# Side-chain preferences at a nanobody interface with a thioredoxin family protein

The target was a thioredoxin family protein from Paracoccaceae, with the sequence: MTWHSYAEGLERAQVEGKPIYMLVHATWCPTCRAFRSVFFERRVEALSQKLIFVLVDRDQEPEISQAYAPDGDYVPRSMILSPEGVLQGALNSERSDYRYFLPVENPGPLIGLLQRALEIRI

The starting binder was a nanobody, numbered sequentially along its chain: QLQLVESGGGLVQAGGSLRLSCTASGSADLMGWFRQGPGKEREFVAVISRSGDEIYYVDSVKGRFTISRDNAKNTLYLQMNSLKSEDTAVYYCAADLHRFIILFYWGKGTRVTVSS

Predicted complex (target, then binder):
């Protein structure tokens, strides 16, 4: 699958009319490293063709990370944006806190999030 | 609220060594060191997990810096050897209380100046 920078991803999402899946991470983050295996699932790869996947490094792009931190600037964060880059806050993990954190060892929550994003016209 | 107090900074000649310490007010999961040089963004230096099984360094310090921790004392260390002028920075201790979600508390920093 293809990961875009924030700027490239926004441009592509607007042109293609697709929602964005944005992952905010850090290269040194053990939880973020463990989460990488989820993106090799065949169902995740298939769904990824219908969204624009954006990767944001919290250390390299702190202003972008902070712009998308409604419940804290933690990592990892999994967020759905409209093609215009607007955070779709209702599309989340349904936790009471840290709502953009997904379990790292199970692809199901990510698959469910991506499916919900595609089912809800944004 | 987790409080972090760094110590051990100072002035040192290039090629010298310093050992930084950071005492946390309570038990922490992931701990690490970050630094901010003059006119630069804060950058990652090193992190260590509570068990010590996961240790990561920025490439520029590998082989020269060693991160370690003493969980009984809630204390984090950074042994800095073969110091270079580019290591001049304010060094910040960072600590996280969550097992899987990484949101750091930060110390006030300790200044390290490496003279040539």

All structures and effects on binding described here were predicted by computation, and none was measured.

## The CDR3 loop at target Y98 and V75

The binder mutation H98Y reduced predicted binding relative to the reference, meaning the best design so far, here the starting nanobody. The histidine had rested against target Y98 and formed a hydrogen bond with it, whereas the new tyrosine only grazed that residue. The larger ring probably could not place its polar group where the imidazole had.

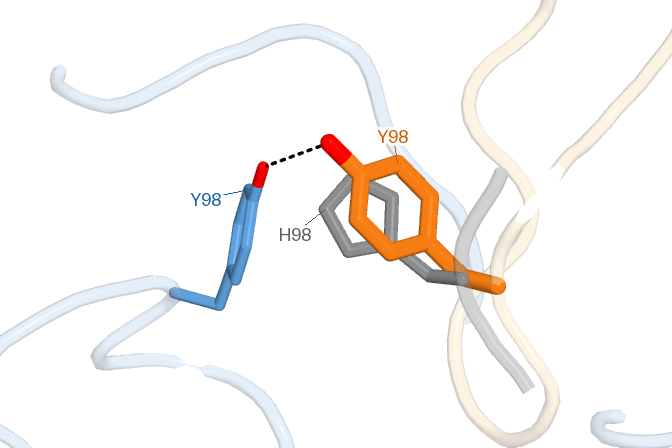
Binder mutation H98Y beside target Y98, with the old side chain in gray, the new one in orange and the target in blue. Here and below, any dashes link polar atoms that lie close in one sampled model; a bond that most other predictions lack is treated as absent in the text.

Following I102W, the complex showed severely impaired predicted binding. Binder I102 had lain against target W28 and V75, with a hydrogen bond joining its main chain to that of V75. The mutant could not be placed on the target with confidence, so its contacts were unknown, but an indole may have been too bulky where the backbones ran so close.

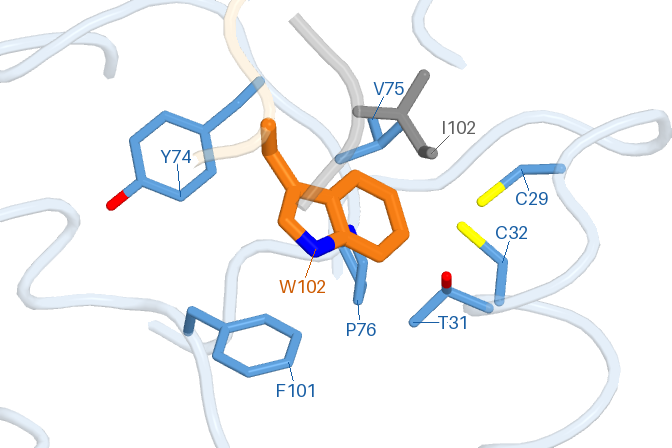
I102W laid onto the reference pose, among target C29, T31, C32, Y74, V75, P76 and F101.

For the I102L mutant, the interface was predicted to bind far worse than the reference, and again no reliable pose emerged. Leucine matches isoleucine in size but branches one carbon farther from the backbone. Together with the tryptophan result, this suggested that the site at target W28 and V75 required a particular shape as well as a nonpolar side chain. The starting design remained the reference.

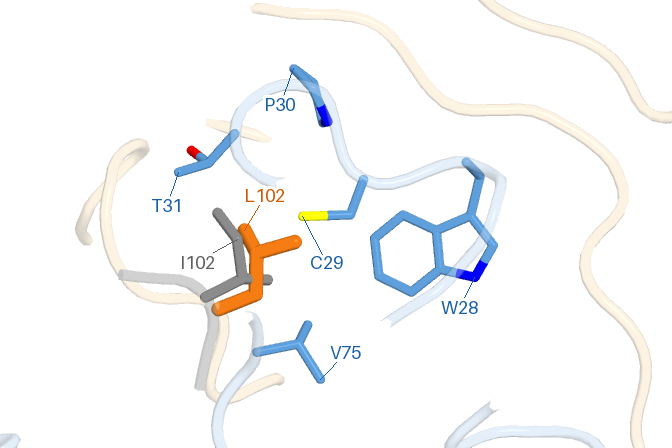
I102L with target W28, C29, P30, T31 and V75.

## The surface around target W28 and the neighbouring aromatic patch

With the reference as the baseline, E54F raised predicted affinity, and this mutant became the new reference. The glutamate had touched only target P30, while the phenylalanine also reached W28 and R33. An aromatic ring offers a broad face to proline, tryptophan and arginine alike, and this wider coverage plausibly explained the gain.

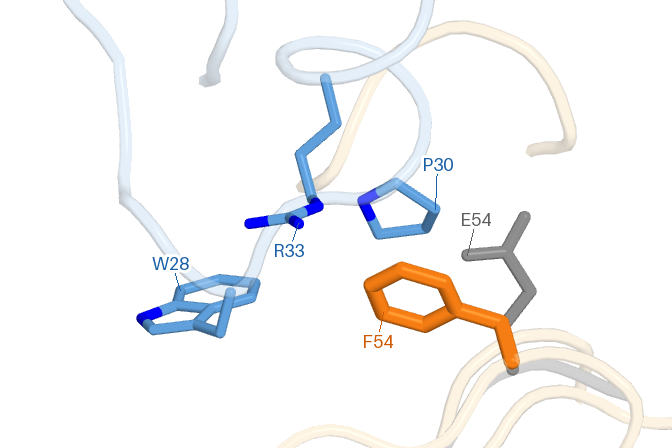
E54F with target W28, P30 and R33.

The combined effect of D96S and F104L was to improve predicted binding, and both were carried forward with E54F. Binder position 96 made no persistent target contact as either aspartate or serine. At position 104, leucine kept the contact with target W28 and added one with R58. Elsewhere in the loop, binder R99 gained a backbone hydrogen bond to target T31, while binder H98 left target Y98 and binder F100 left target F101. The loop appeared to have resettled, but neither mutation could be credited alone.

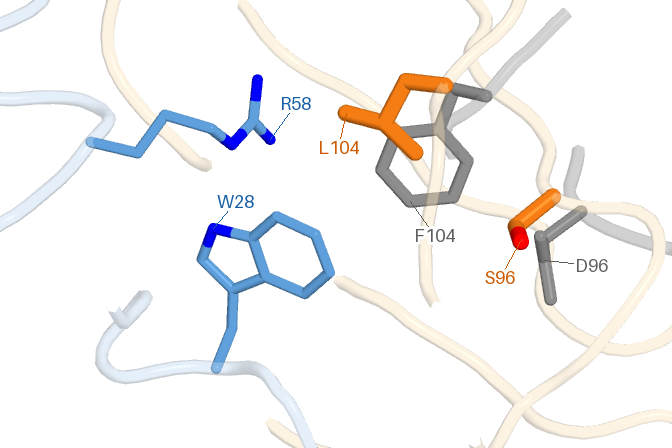
F104L and D96S, shown with target W28 and R58.

After L30Y and I101Y were introduced together, modelled binding fell far below that of the reference. Binder position 30 still met target P30, but Y101 reached only target Y98 and F101, where isoleucine had also covered Y74. Binder F100 regained target F101, yet binder F54 lost R33, and I102 lost its packing against P30 and V75. The added bulk may have displaced the sensitive I102, although the share of each tyrosine was unresolved.

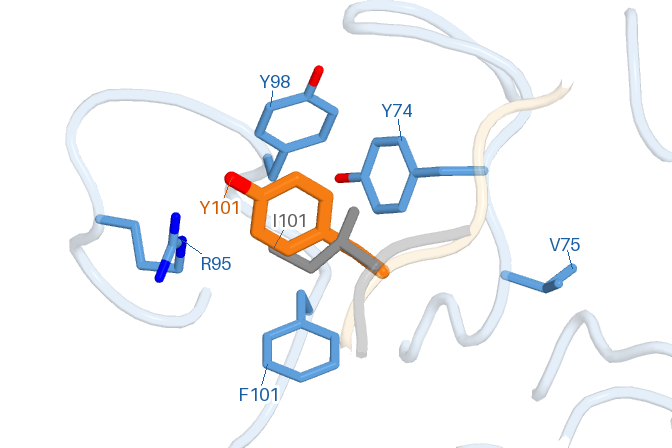
I101Y with target Y74, V75, R95, Y98 and F101.

For the mutant combining R99Y and L104I, the interface was predicted to bind worse, and neither mutation was kept. Binder Y99 preserved the backbone hydrogen bond to target T31 and added contact with P30, while I104 met target W28 and R58 as leucine had. Binder I102, however, came away from target C29 and P30, a loss that may have outweighed the new contact.

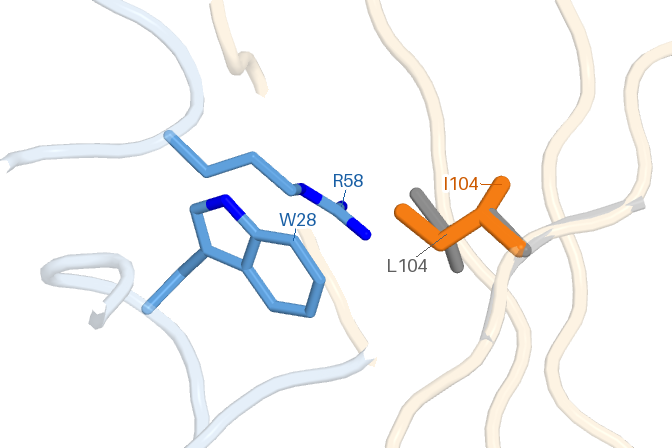
L104I, from the double mutant, with target W28 and R58.

Against the reference, F54M sharply lowered predicted affinity. Methionine retained target P30 but gave up W28 and R33, and binder I102 also lost touch with P30. A flexible nonpolar chain seemed a poor substitute for a flat, rigid ring.

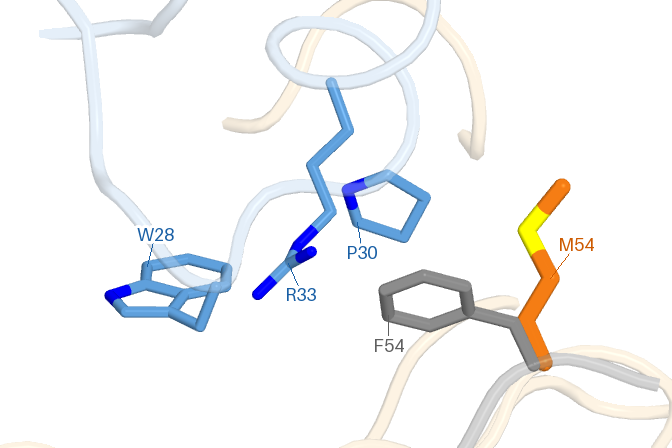
F54M with target W28, P30 and R33.

The effect of F54L was to reduce predicted binding, though less severely than methionine had. The contacts changed in the same way, with position 54 confined to target P30 and binder I102 parted from that proline, so they did not explain the difference in severity. Like glutamate and methionine, leucine failed to span the surface covered by phenylalanine, which stayed in the reference.

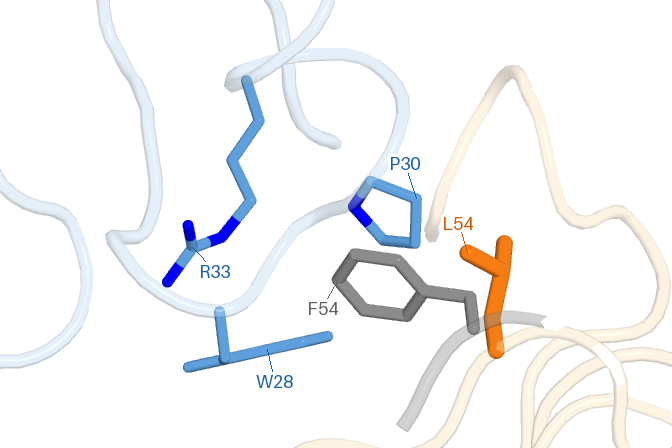
F54L with target W28, P30 and R33.

Following F54I together with I101E, predicted binding was greatly impaired, and the complex had no trustworthy pose. The mutations removed the ring facing target W28, P30 and R33 and put a carboxylate where isoleucine had met target Y74, Y98 and F101. Either lost packing or the cost of burying a charge could have been responsible.

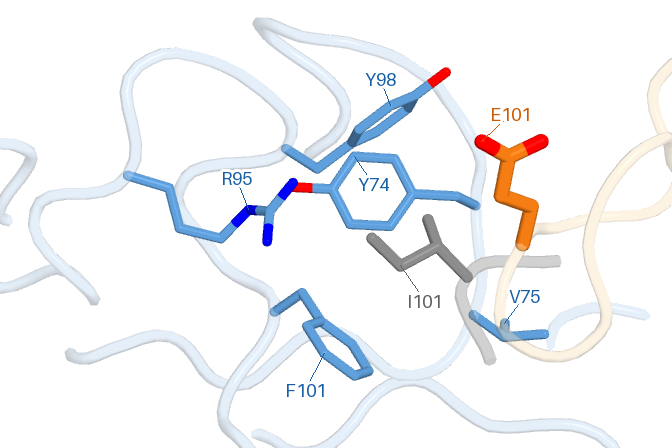
I101E superimposed on the reference pose, with target Y74, V75, R95, Y98 and F101.

With I101R alone, the interface was expected to bind worse than the reference. Arginine kept target Y98 and F101 but exchanged Y74 for contact with R95, bringing like charges together. Repulsion probably contributed, and the position as a whole seemed suited to a compact nonpolar residue, although tyrosine and glutamate had been tested only in double mutants.

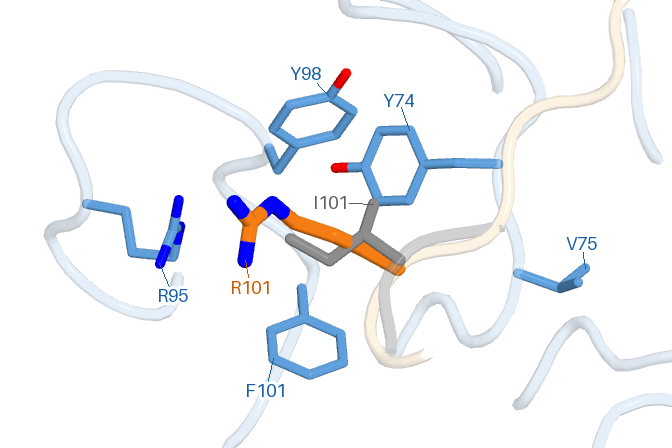
I101R with target Y74, V75, R95, Y98 and F101.

## The target helix at P30, T31 and R33 and its flanking loops

Compared with the reference, the pair L30Y and Y56D lowered computed affinity. Binder Y30 stayed on target P30, while D56 formed a salt bridge with target R33 in place of the tyrosine's packing against W28 and R33. In addition, binder F54 lost target R33, I102 lost P30, and R99 lost its backbone hydrogen bond to T31. The new charge pair apparently did not repay these losses, which could not be assigned to either mutation alone.

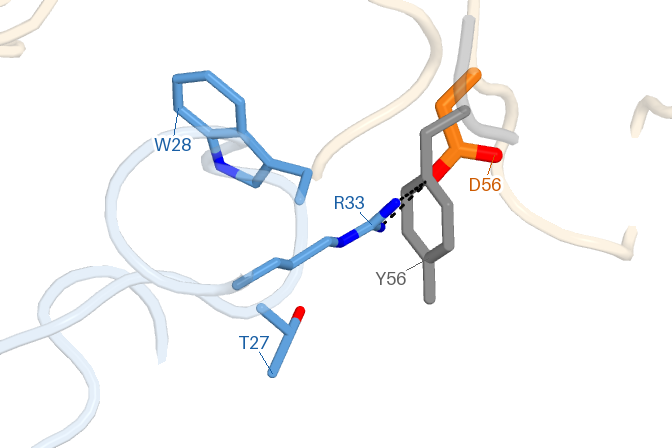
Y56D with target T27, W28 and R33.

The consequence of L30Q was weaker predicted binding, so leucine was retained. Glutamine still touched target P30, but the backbone hydrogen bond from binder R99 to target T31 disappeared, as did the contact between binder I102 and P30. A nonpolar leucine beside the proline may have helped to seat the adjacent CDR3 loop.

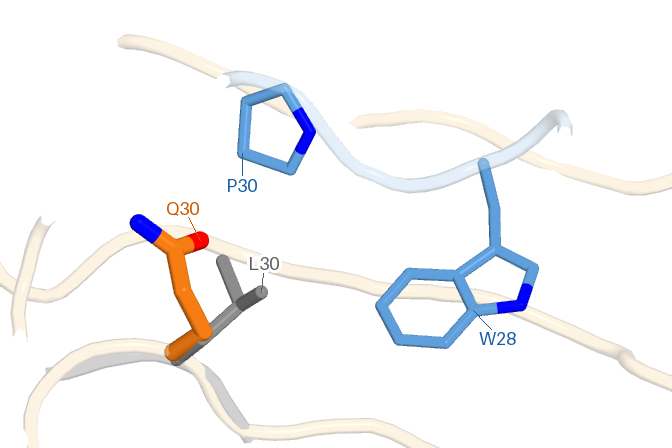
L30Q with target W28 and P30.

Following F100E, the complex showed improved predicted binding, and this mutant became the reference. Both residues made the same backbone hydrogen bond to target T31, so the contacts did not explain the gain. The phenylalanine had no longer been lying against target F101, and a charged side chain may simply have suited a more exposed position.

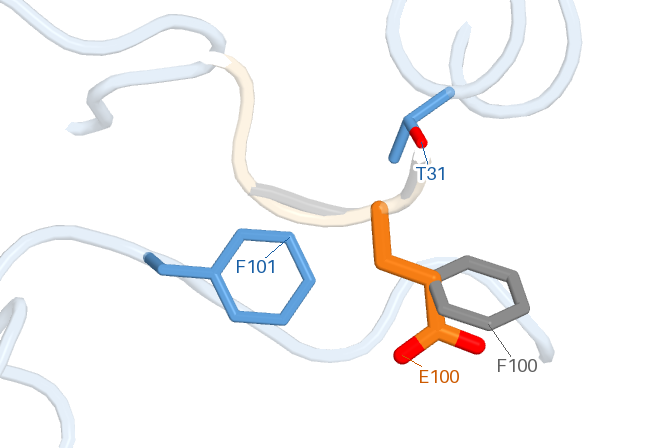
F100E with target T31 and F101.

For the mutant carrying E100L and L104W, the modelled interface bound far worse than the new reference. Binder L100 maintained the backbone hydrogen bond to target T31. W104 touched target W28 but not R58, while binder V47 lost W28 and I102 no longer packed against V75. The large indole may have pushed the surfaces apart, although removing the glutamate could also have mattered.

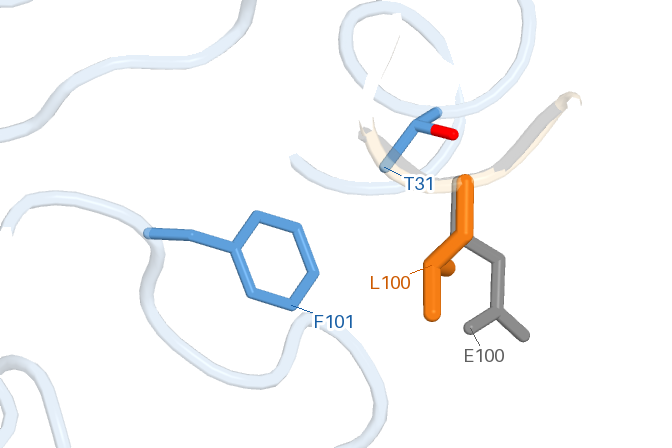
E100L with target T31 and F101.

With the reference as the baseline, R99K left predicted affinity about the same and was not adopted. Lysine only brushed target T31, to which the arginine residue had made a backbone hydrogen bond. Binder L30 gained target W28 and E100 gained F101, whereas binder Y56 lost target R33, I102 lost P30 and L104 lost R58. These shifts apparently came close to cancelling.

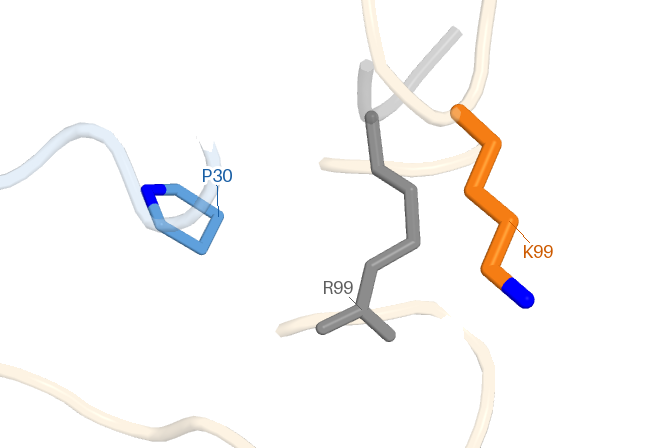
R99K with target P30.

The effect of L104I on its own was to reduce predicted binding. Isoleucine met target W28 and R58 just as leucine had, so the contacts offered no explanation, though branching next to the backbone may have fitted less well. The result suggested that L104I could have contributed to the earlier decline in combination with R99Y.

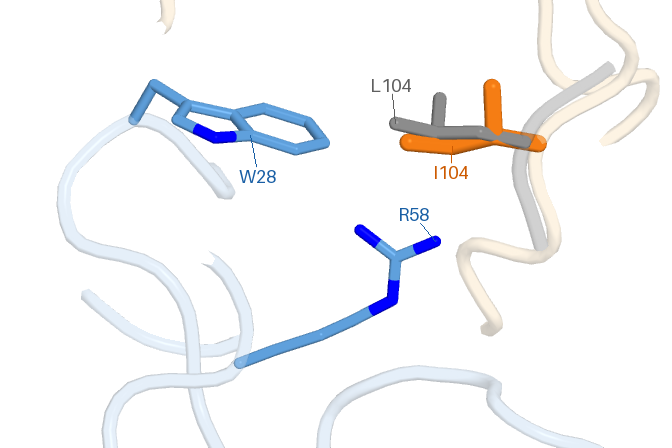
L104I as a single mutation, with target W28 and R58.

## The interface as a whole

The best design carried E54F, D96S, F100E and F104L. It was predicted to bind far better than the starting nanobody, and its interface was modelled with confidence.

Its sequence was: QLQLVESGGGLVQAGGSLRLSCTASGSADLMGWFRQGPGKEREFVAVISRSGDFIYYVDSVKGRFTISRDNAKNTLYLQMNSLKSEDTAVYYCAASLHREIILLYWGKGTRVTVSS

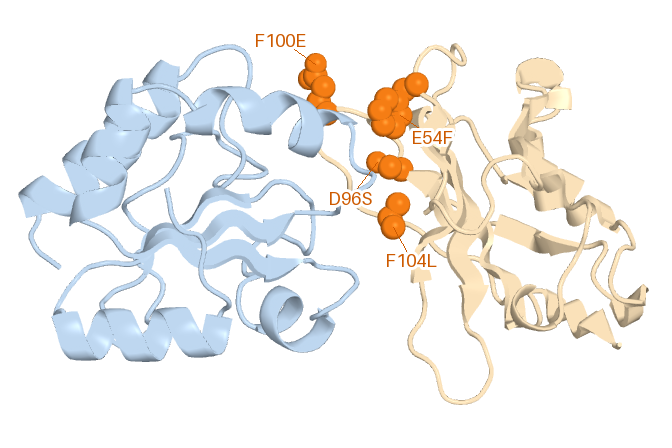
The whole final complex, with the target in pale blue, the binder in pale orange and the side chains that differ from the start as orange spheres.

The predictions favoured a closely fitted, largely nonpolar surface around target W28 and P30. Binder I102 lay at its centre, touching target W28, C29, P30 and V75 and pairing with the V75 backbone, and it tolerated neither leucine nor tryptophan. Binder F34, F44 and V47 also met W28, and L103 met target D73 and Y74, although these positions were never varied.

Around this core, binder position 54 favoured phenylalanine over glutamate or aliphatic chains, with the ring finally resting against target P30 and R33. Leucine was preferred at binder position 30, beside target P30, and at position 104, beside W28 and R58. Isoleucine suited binder position 101 against the target's aromatic patch, and tyrosine was retained at position 56 on the weaker evidence of a double mutant. Binder positions 99 and 100 engaged target T31 through backbone hydrogen bonds, with lysine about as acceptable as arginine at the former and glutamate preferred to phenylalanine at the latter.

The predictions argued against reshaping binder I102, removing the ring at 54, placing glutamine at 30 or isoleucine at 104, and bringing a positive charge near target R95. Less certainly, because the mutations came in pairs, they also disfavoured bulky aromatics at binder positions 30, 101 and 104 and acidic residues at 56 and 101.